Redesigning a minibinder for a RelE/ParE family toxin

The target is a type II toxin-antitoxin system RelE/ParE family toxin from Actinomycetes.

Target sequence: MAQIEALPKDALASLAEVRVVLELNPWGGPPLHRRNPDASIRVRTFGQEGQGLVVYLILEDQRRVEILRVTWLD

Starting binder sequence: PSRRTAYRIHKELKKWAKRNGFRAGMAIEEFFVLFTLKKGKKVMFIYIPTDSDEFLVLHRGMTKKEVKEIVEIVEKQLQ

Predicted structure:
Amino acid sequence: MAQIEALPKDALASLAEVRVVLELNPWGGPPLHRRNPDASIRVRTFGQEGQGLVVYLILEDQRRVEILRVTWLD
Amino acid sequence: PSRRTAYRIHKELKKWAKRNGFRAGMAIEEFFVLFTLKKGKKVMFIYIPTDSDEFLVLHRGMTKKEVKEIVEIVEKQLQ
Repeated sequence: MAQIEALPKDALASLAEVRVVLELNPWGGPPLHRRNPDASIRVRTFGQEGQGLVVYLILEDQRRVEILRVTWLD
Repeated sequence: PSRRTAYRIHKELKKWAKRNGFRAGMAIEEFFVLFTLKKGKKVMFIYIPTDSDEFLVLHRGMTKKEVKEIVEIVEKQLQ
């Protein structure tokens, strides 16, 4: 699986777009633990074909998100 | 799930993938295991937290039958 530095340019552009969406509404993604919907770790697909997945941490006190893992399926 | 269970899921998903023309992948992370399936524009992600047997499925372009079969495989190994 690719790290952020190794992602193709299309994936990086799509990731930048989804990052803006996440910063506006981070709680919209499904929680990593379904039984704990307040969990700060969330997942979201990205890419025009849904071939990317980002796992992110919501830092509510700082009003931002931290990317924990990016996966892009060629 | 345990590493042993993750490898069992991966083995069964690889069998399904071969039968159906998909590529199957697995990544074991500190807090979760990720399974991936891809065939052209069909994609599926399966996330299972390390400390849980509940899992999240995210997919695009898959048929209802394909999703059901994959979910049944995963559920069987987690019982």

Every structure and binding outcome described here is a computational prediction, not a measurement.

Trial 1. What happens on changing the binder's leucine 34 to serine, lysine 38 to isoleucine and phenylalanine 55 to glutamate? In the starting design, our first baseline, strand residues Leu34 and Lys38 rest against target Thr71 and Leu73/Asp74, respectively. Phe55 grazes target Arg34.

Prediction: Computed binding goes down sharply, and no reliable complex emerges. Losing leucine's nonpolar bulk may contribute, but the replacements cannot be judged separately.

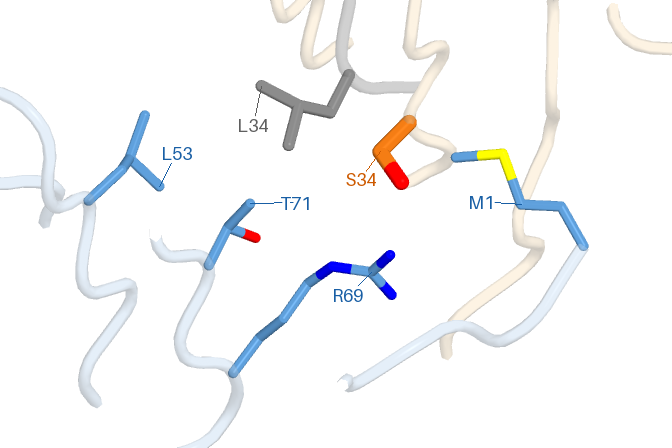
Leucine 34 to serine, with the old side chain gray, the new one orange, and target residues including Leu53 and Thr71 blue. The close-ups each come from a single predicted structure, whose polar contacts are dashed; only those that persist from model to model count as bonds in the text.

Trial 2. What about arginine 23 to alanine, leucine 34 to lysine and leucine 56 to isoleucine? Arg23 hydrogen-bonds to the target's Asp74 backbone, Leu34 meets target Thr71, and Leu56, in a loop, meets target Pro30.

Prediction: These replacements are expected to hurt badly, leaving the binder's placement uncertain. Removing a hydrogen bond donor and putting charge at a packing position are plausible causes.

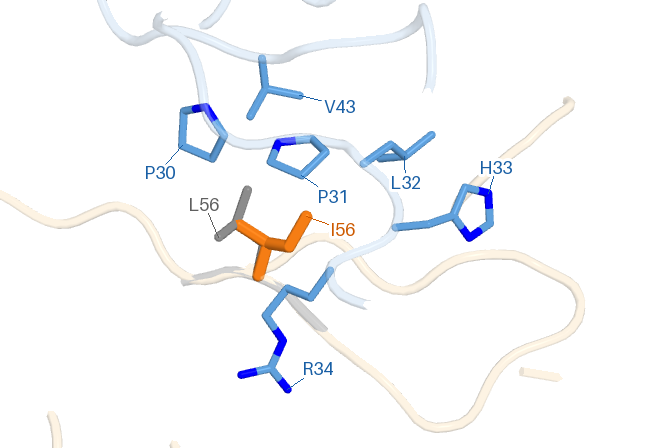
Leucine 56 to isoleucine, overlaid on the baseline pose near target Pro30, Leu32 and Val43.

Trial 3. What follows from aspartate 51 to asparagine, leucine 56 to asparagine and arginine 60 to lysine? Asp51 brushes target His33, Leu56 touches target Pro30, and Arg60 hydrogen-bonds to the target's Gln48 backbone while lying against its Glu49.

Prediction: Computed binding goes up, and this becomes the baseline. Lys60 keeps arginine's contacts, Asn51 has no steady partner, and Asn56 hydrogen-bonds to target Arg34. That bond may outweigh packing lost elsewhere against target Val43 and Val55.

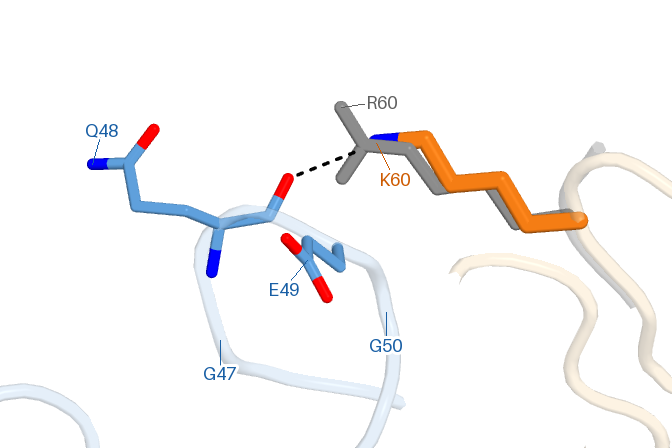
Arginine 60 to lysine beside target Gln48 and Glu49.

Trial 4. How does the binder fare with leucine 34 to lysine, leucine 37 to phenylalanine and phenylalanine 55 to tyrosine? Leu34 now contacts target Leu53 and Thr71, Leu37 grazes target Leu73, and Phe55's backbone hydrogen-bonds to target Arg34.

Prediction: Computed binding falls steeply, with no dependable arrangement of the pair. A charged lysine probably suits the nonpolar surface of target Leu53 poorly.

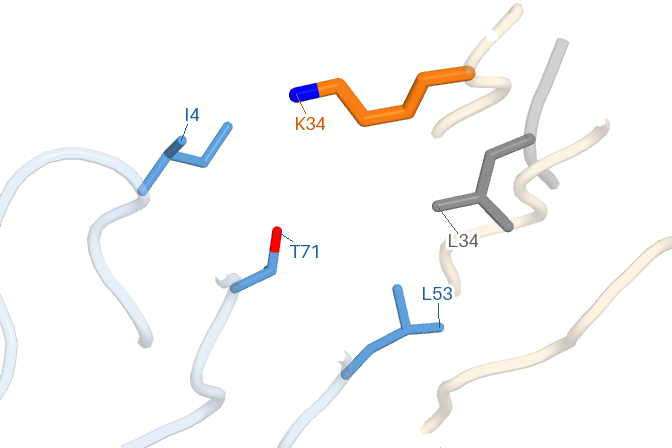
Leucine 34 to lysine near target Leu53 and Thr71.

Trial 5. What comes of phenylalanine 31 to leucine, valine 43 to isoleucine and asparagine 51 to aspartate? Loop residue Phe31 leans on target Ile41, strand residue Val43 touches target Gln51, and Asn51 lacks a steady contact.

Prediction: The set is expected to help and is carried forward. Ile43 reaches target Glu49 as well as Gln51, and Asp51 hydrogen-bonds to target His33. These gains may offset Leu31's lighter contact and the loss of Asn56's hydrogen bond.

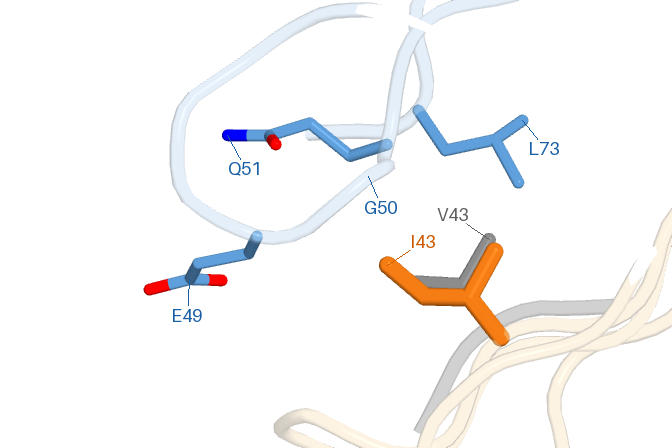
Valine 43 to isoleucine beside target Glu49 and Gln51.

Trial 6. What is the effect of arginine 23 to phenylalanine, leucine 34 to glutamine and glutamate 54 to alanine? Arg23 bonds to the target's Asp74 backbone, Leu34 covers target Leu53 and Thr71, and loop residue Glu54 forms a salt bridge with target Arg35.

Prediction: Computed binding drops far below the baseline. Phe23 finds no steady partner, Gln34 keeps only target Thr71, and Ala54 touches target Arg35 without pairing with its charge. Any of these losses could matter.

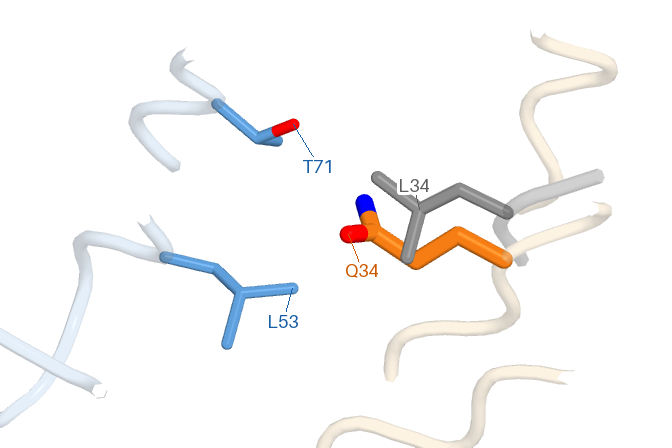
Leucine 34 to glutamine near target Leu53 and Thr71.

Trial 7. What about lysine 38 to glutamine, isoleucine 43 to glutamine and asparagine 56 to glutamate? Lys38 lies against target Leu73, and Ile43 against target Glu49 and Gln51. Asn56 skims target Leu32 and Arg34.

Prediction: This is expected to hurt greatly. Gln38 and Gln43 gain hydrogen bonds to the target backbone, and Glu56 forms a salt bridge with target Arg34. However, binder Phe45 and Leu58 leave target Thr45, and Phe55 loses its backbone bond. The new polar contacts may not repay those losses and the cost of shedding water.

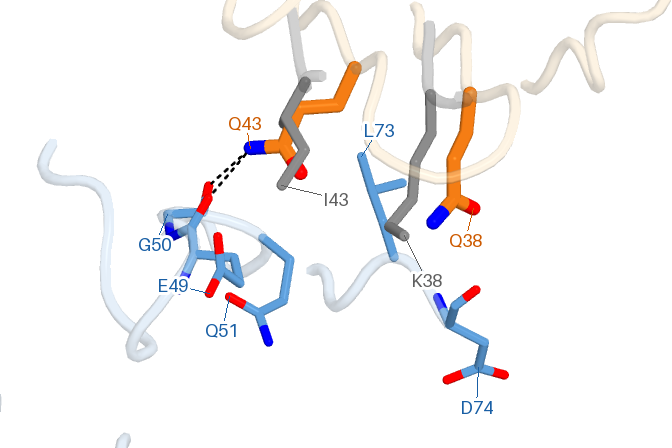
Isoleucine 43 to glutamine and lysine 38 to glutamine, with target Glu49, Gly50, Leu73 and Asp74.

Trial 8. What results from isoleucine 43 to valine, phenylalanine 45 to isoleucine, asparagine 56 to leucine and lysine 60 to asparagine? Strand residue Phe45 spans target Thr45, Gln51, Gly52, Leu53 and Leu73. Ile43 and Lys60 engage the target loop around Glu49, while Asn56 makes only glancing contact.

Prediction: Computed binding goes down heavily, and no convincing complex forms. Isoleucine probably cannot cover the patch that the aromatic ring did, and shorter residues at 43 and 60 may add to the loss.

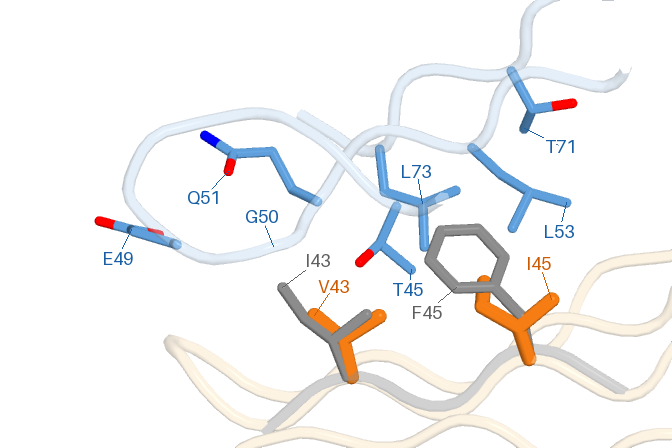
Phenylalanine 45 to isoleucine and isoleucine 43 to valine, overlaid on the baseline pose near target Gln51, Leu53 and Leu73.

Trial 9. What happens with glutamate 30 to arginine, phenylalanine 32 to arginine and asparagine 56 to leucine? Glu30 grazes target Arg69, strand residue Phe32 sits against target Leu32, Val55 and Arg69, and Asn56 skims target Leu32 and Arg34.

Prediction: The replacements are expected to hurt severely, and the binder cannot be placed reliably. The arginines may repel target Arg69 while depriving a nonpolar patch of its aromatic partner.

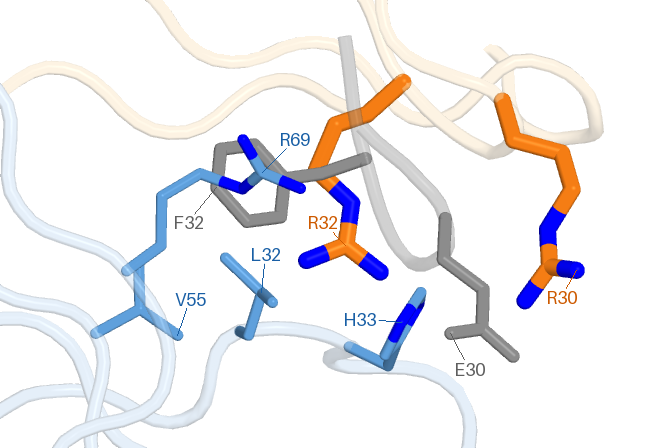
Phenylalanine 32 to arginine and glutamate 30 to arginine near target Leu32, Val55 and Arg69.

Trial 10. How do lysine 41 to histidine, asparagine 56 to leucine and lysine 60 to arginine fare? Both lysines touch target Glu49, Lys60 also bonds to the target's Gln48 backbone, and Asn56 remains lightly engaged.

Prediction: Computed binding goes down. His41 and Arg60 hydrogen-bond to target Glu49, and Leu56 meets target Pro30. Although packing grows elsewhere, binder Asp51 and Phe55 lose their hydrogen bonds to target His33 and Arg34, which may explain the decline.

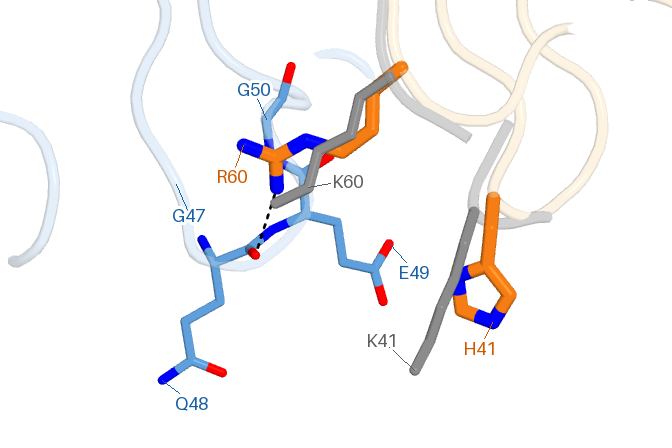
Lysine 60 to arginine and lysine 41 to histidine beside target Gln48 and Glu49.

Trial 11. What follows from isoleucine 43 to glutamate, glutamate 54 to tyrosine and lysine 60 to asparagine? Ile43 and Lys60 both contact target Glu49, and Glu54 pairs with target Arg35.

Prediction: Computed binding plunges, without a trustworthy pose. Charge offers a possible reason: the binder becomes more negative beside target Glu49 and loses its acid beside target Arg35.

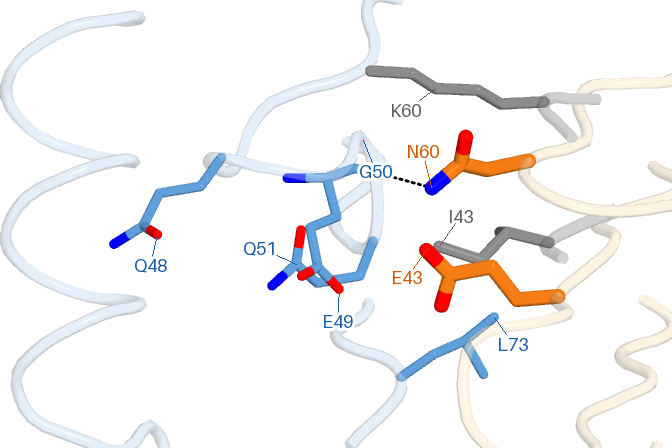
Isoleucine 43 to glutamate and lysine 60 to asparagine near target Gln48, Glu49 and Gln51.

Trial 12. What about phenylalanine 45 to aspartate, proline 49 to histidine and phenylalanine 55 to aspartate? Phe45 covers the patch around target Leu53 and Leu73, Pro49 rests on target Leu32 and His33, and Phe55's backbone bonds to target Arg34.

Prediction: This combination is expected to hurt a great deal and yields no reliable complex. A small, charged aspartate is probably a poor substitute for Phe45's ring, though its effect is not isolated.

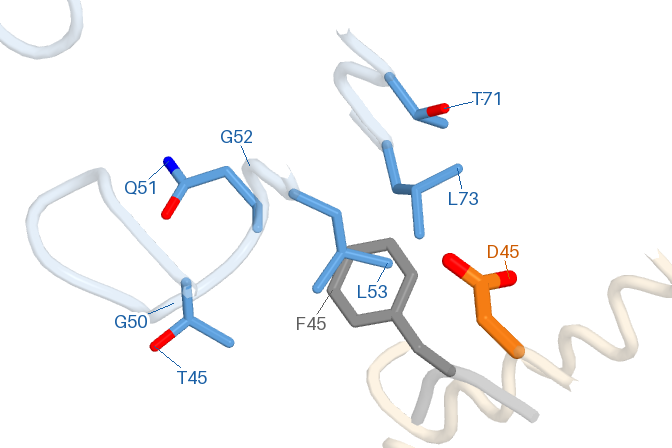
Phenylalanine 45 to aspartate among target Thr45, Leu53 and Leu73.

Trial 13. What comes of leucine 31 to tryptophan, leucine 34 to tryptophan and proline 49 to valine? Leu31 brushes target Leu32, Ile41 and Leu68, Leu34 meets target Leu53 and Thr71, and Pro49 meets target Leu32 and His33.

Prediction: Computed binding goes down sharply. Trp31 settles against target Leu32, Val55 and Leu68, Trp34 spreads to target Gln51, Gly52 and Leu73, and Val49 keeps proline's partners. The large rings may displace their neighbours, since binder Phe32 leaves target Leu32 and Arg69, and binder Lys38 leaves target Leu73.

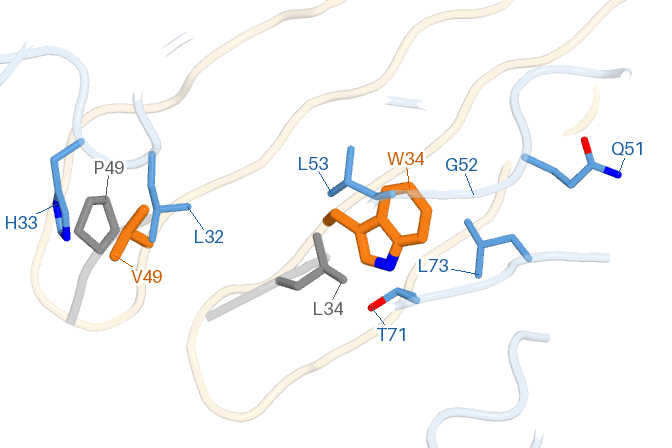
Leucine 34 to tryptophan and proline 49 to valine, with target Leu32, His33, Leu53 and Thr71.

Trial 14. What does leucine 58 to glutamine do alone? Leu58 sits on a binder strand against target Thr45.

Prediction: It is expected to help, giving a new baseline. Gln58 still touches target Thr45, while Asn56 settles against target Arg34 and Phe55 loses its backbone bond there. A polar amide may suit the threonine's surroundings, but the contacts do not clearly explain the gain.

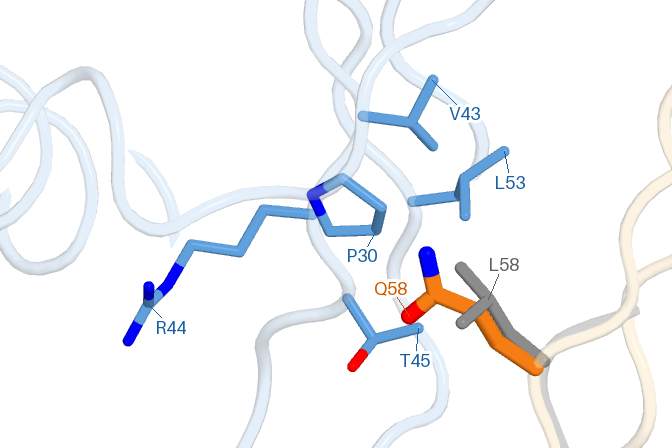
Leucine 58 to glutamine near target Val43 and Thr45.

Trial 15. What does asparagine 56 to leucine do alone? Asn56 now hydrogen-bonds to the target's Leu32 backbone and lies against its Arg34.

Prediction: Computed binding falls a long way, so the baseline stays. Leu56 touches the same residues, but its side chain cannot hydrogen-bond, and binder Asp51 loses packing against target His33. With these particular neighbours, the loop may depend on asparagine's bond.

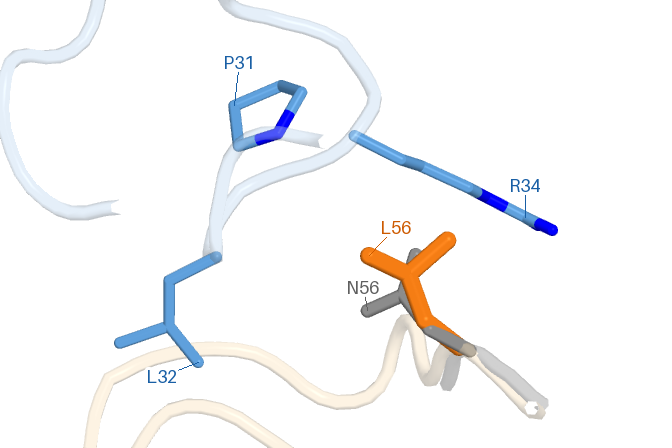
Asparagine 56 to leucine beside target Pro31, Leu32 and Arg34.

Trial 16. What results from tyrosine 47 to proline, isoleucine 48 to phenylalanine, glutamate 54 to aspartate and asparagine 56 to leucine? Strand residue Tyr47 contacts target Leu32 and Val43, and Ile48 has no steady partner. Glu54 pairs with target Arg34 and Arg35, and Asn56 bonds to the target's Leu32 backbone.

Prediction: Computed binding goes up, and all the replacements enter the baseline. Pro47 keeps tyrosine's partners, while Phe48 makes no steady contact. Asp54 retains the salt bridges and adds packing against target Arg34, to which Phe55's backbone bonds again. Leu56 now rests on target Pro30 and Val43, suggesting that the accompanying replacements let it reach a more suitable, nonpolar site.

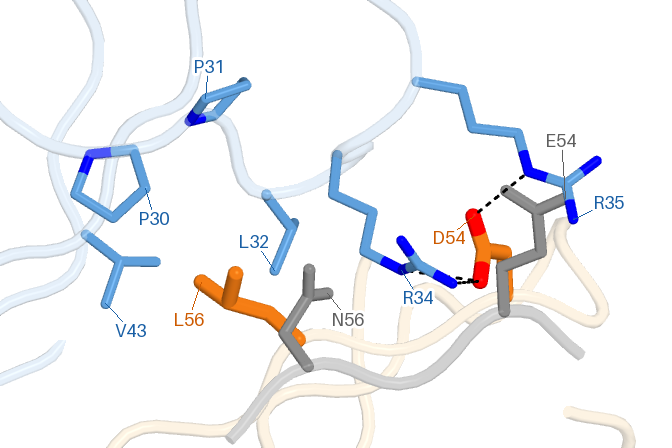
Asparagine 56 to leucine and glutamate 54 to aspartate, with target Pro30, Arg34, Arg35 and Val43.

Trial 17. What happens with glutamate 29 to aspartate, leucine 34 to isoleucine and aspartate 51 to tyrosine? Glu29 lies along target Arg69 in a salt bridge, Leu34 contacts target Leu53 and Thr71, and Asp51 hydrogen-bonds to target His33.

Prediction: The set is expected to hurt. Asp29 keeps only the salt bridge, Ile34 loses target Thr71, Tyr51 has no steady partner, and Lys60 loses its bond to target Gln48. These losses probably outweigh packing gained elsewhere.

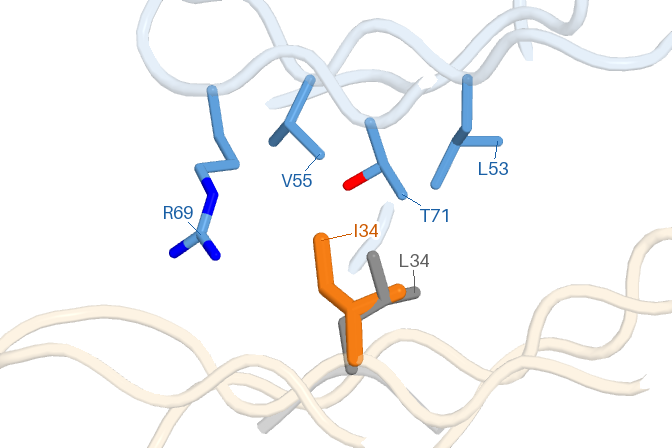
Leucine 34 to isoleucine near target Leu53 and Thr71.

The best design comes from trial 16 and builds on trials 3, 5 and 14, with computed binding far above the start. Its new residues are Leu31, Ile43, Pro47, Phe48, Asp54, Gln58 and Lys60, while positions 51 and 56 have returned to their starting identities.

Final binder sequence: PSRRTAYRIHKELKKWAKRNGFRAGMAIEELFVLFTLKKGKKIMFIPFPTDSDDFLVQHKGMTKKEVKEIVEIVEKQLQ

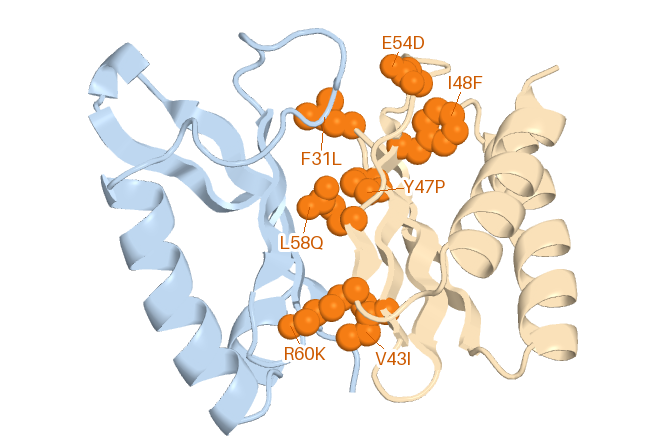
The final complex, with the target pale blue, the binder pale orange, and side chains that differ from the start as orange spheres.

Against this target, the predictions favor a nonpolar centre on the binder's strands: Phe45 over target Leu53 and Leu73, Leu34 against target Leu53 and Thr71, and Phe32 against target Leu32, Val55 and Arg69. Every trial that replaces one of these lowers computed binding, although always alongside other replacements.

Around that centre, they favor acids at binder positions 29, 51 and 54, facing target Arg69, His33 and Arg34/Arg35, respectively. They also favor Ile43 and Lys60 by the target's Glu49 loop, Arg23 at its Asp74 backbone, and Gln58 by its Thr45. Binder position 56 depends on context: asparagine appears suitable where it can hydrogen-bond, and leucine where it reaches both Pro30 and Val43 of the target.

The predictions argue against polar, charged or oversized side chains in the centre, and against like charges facing each other. Added contacts are not expected to help by themselves if they disturb the packing already there.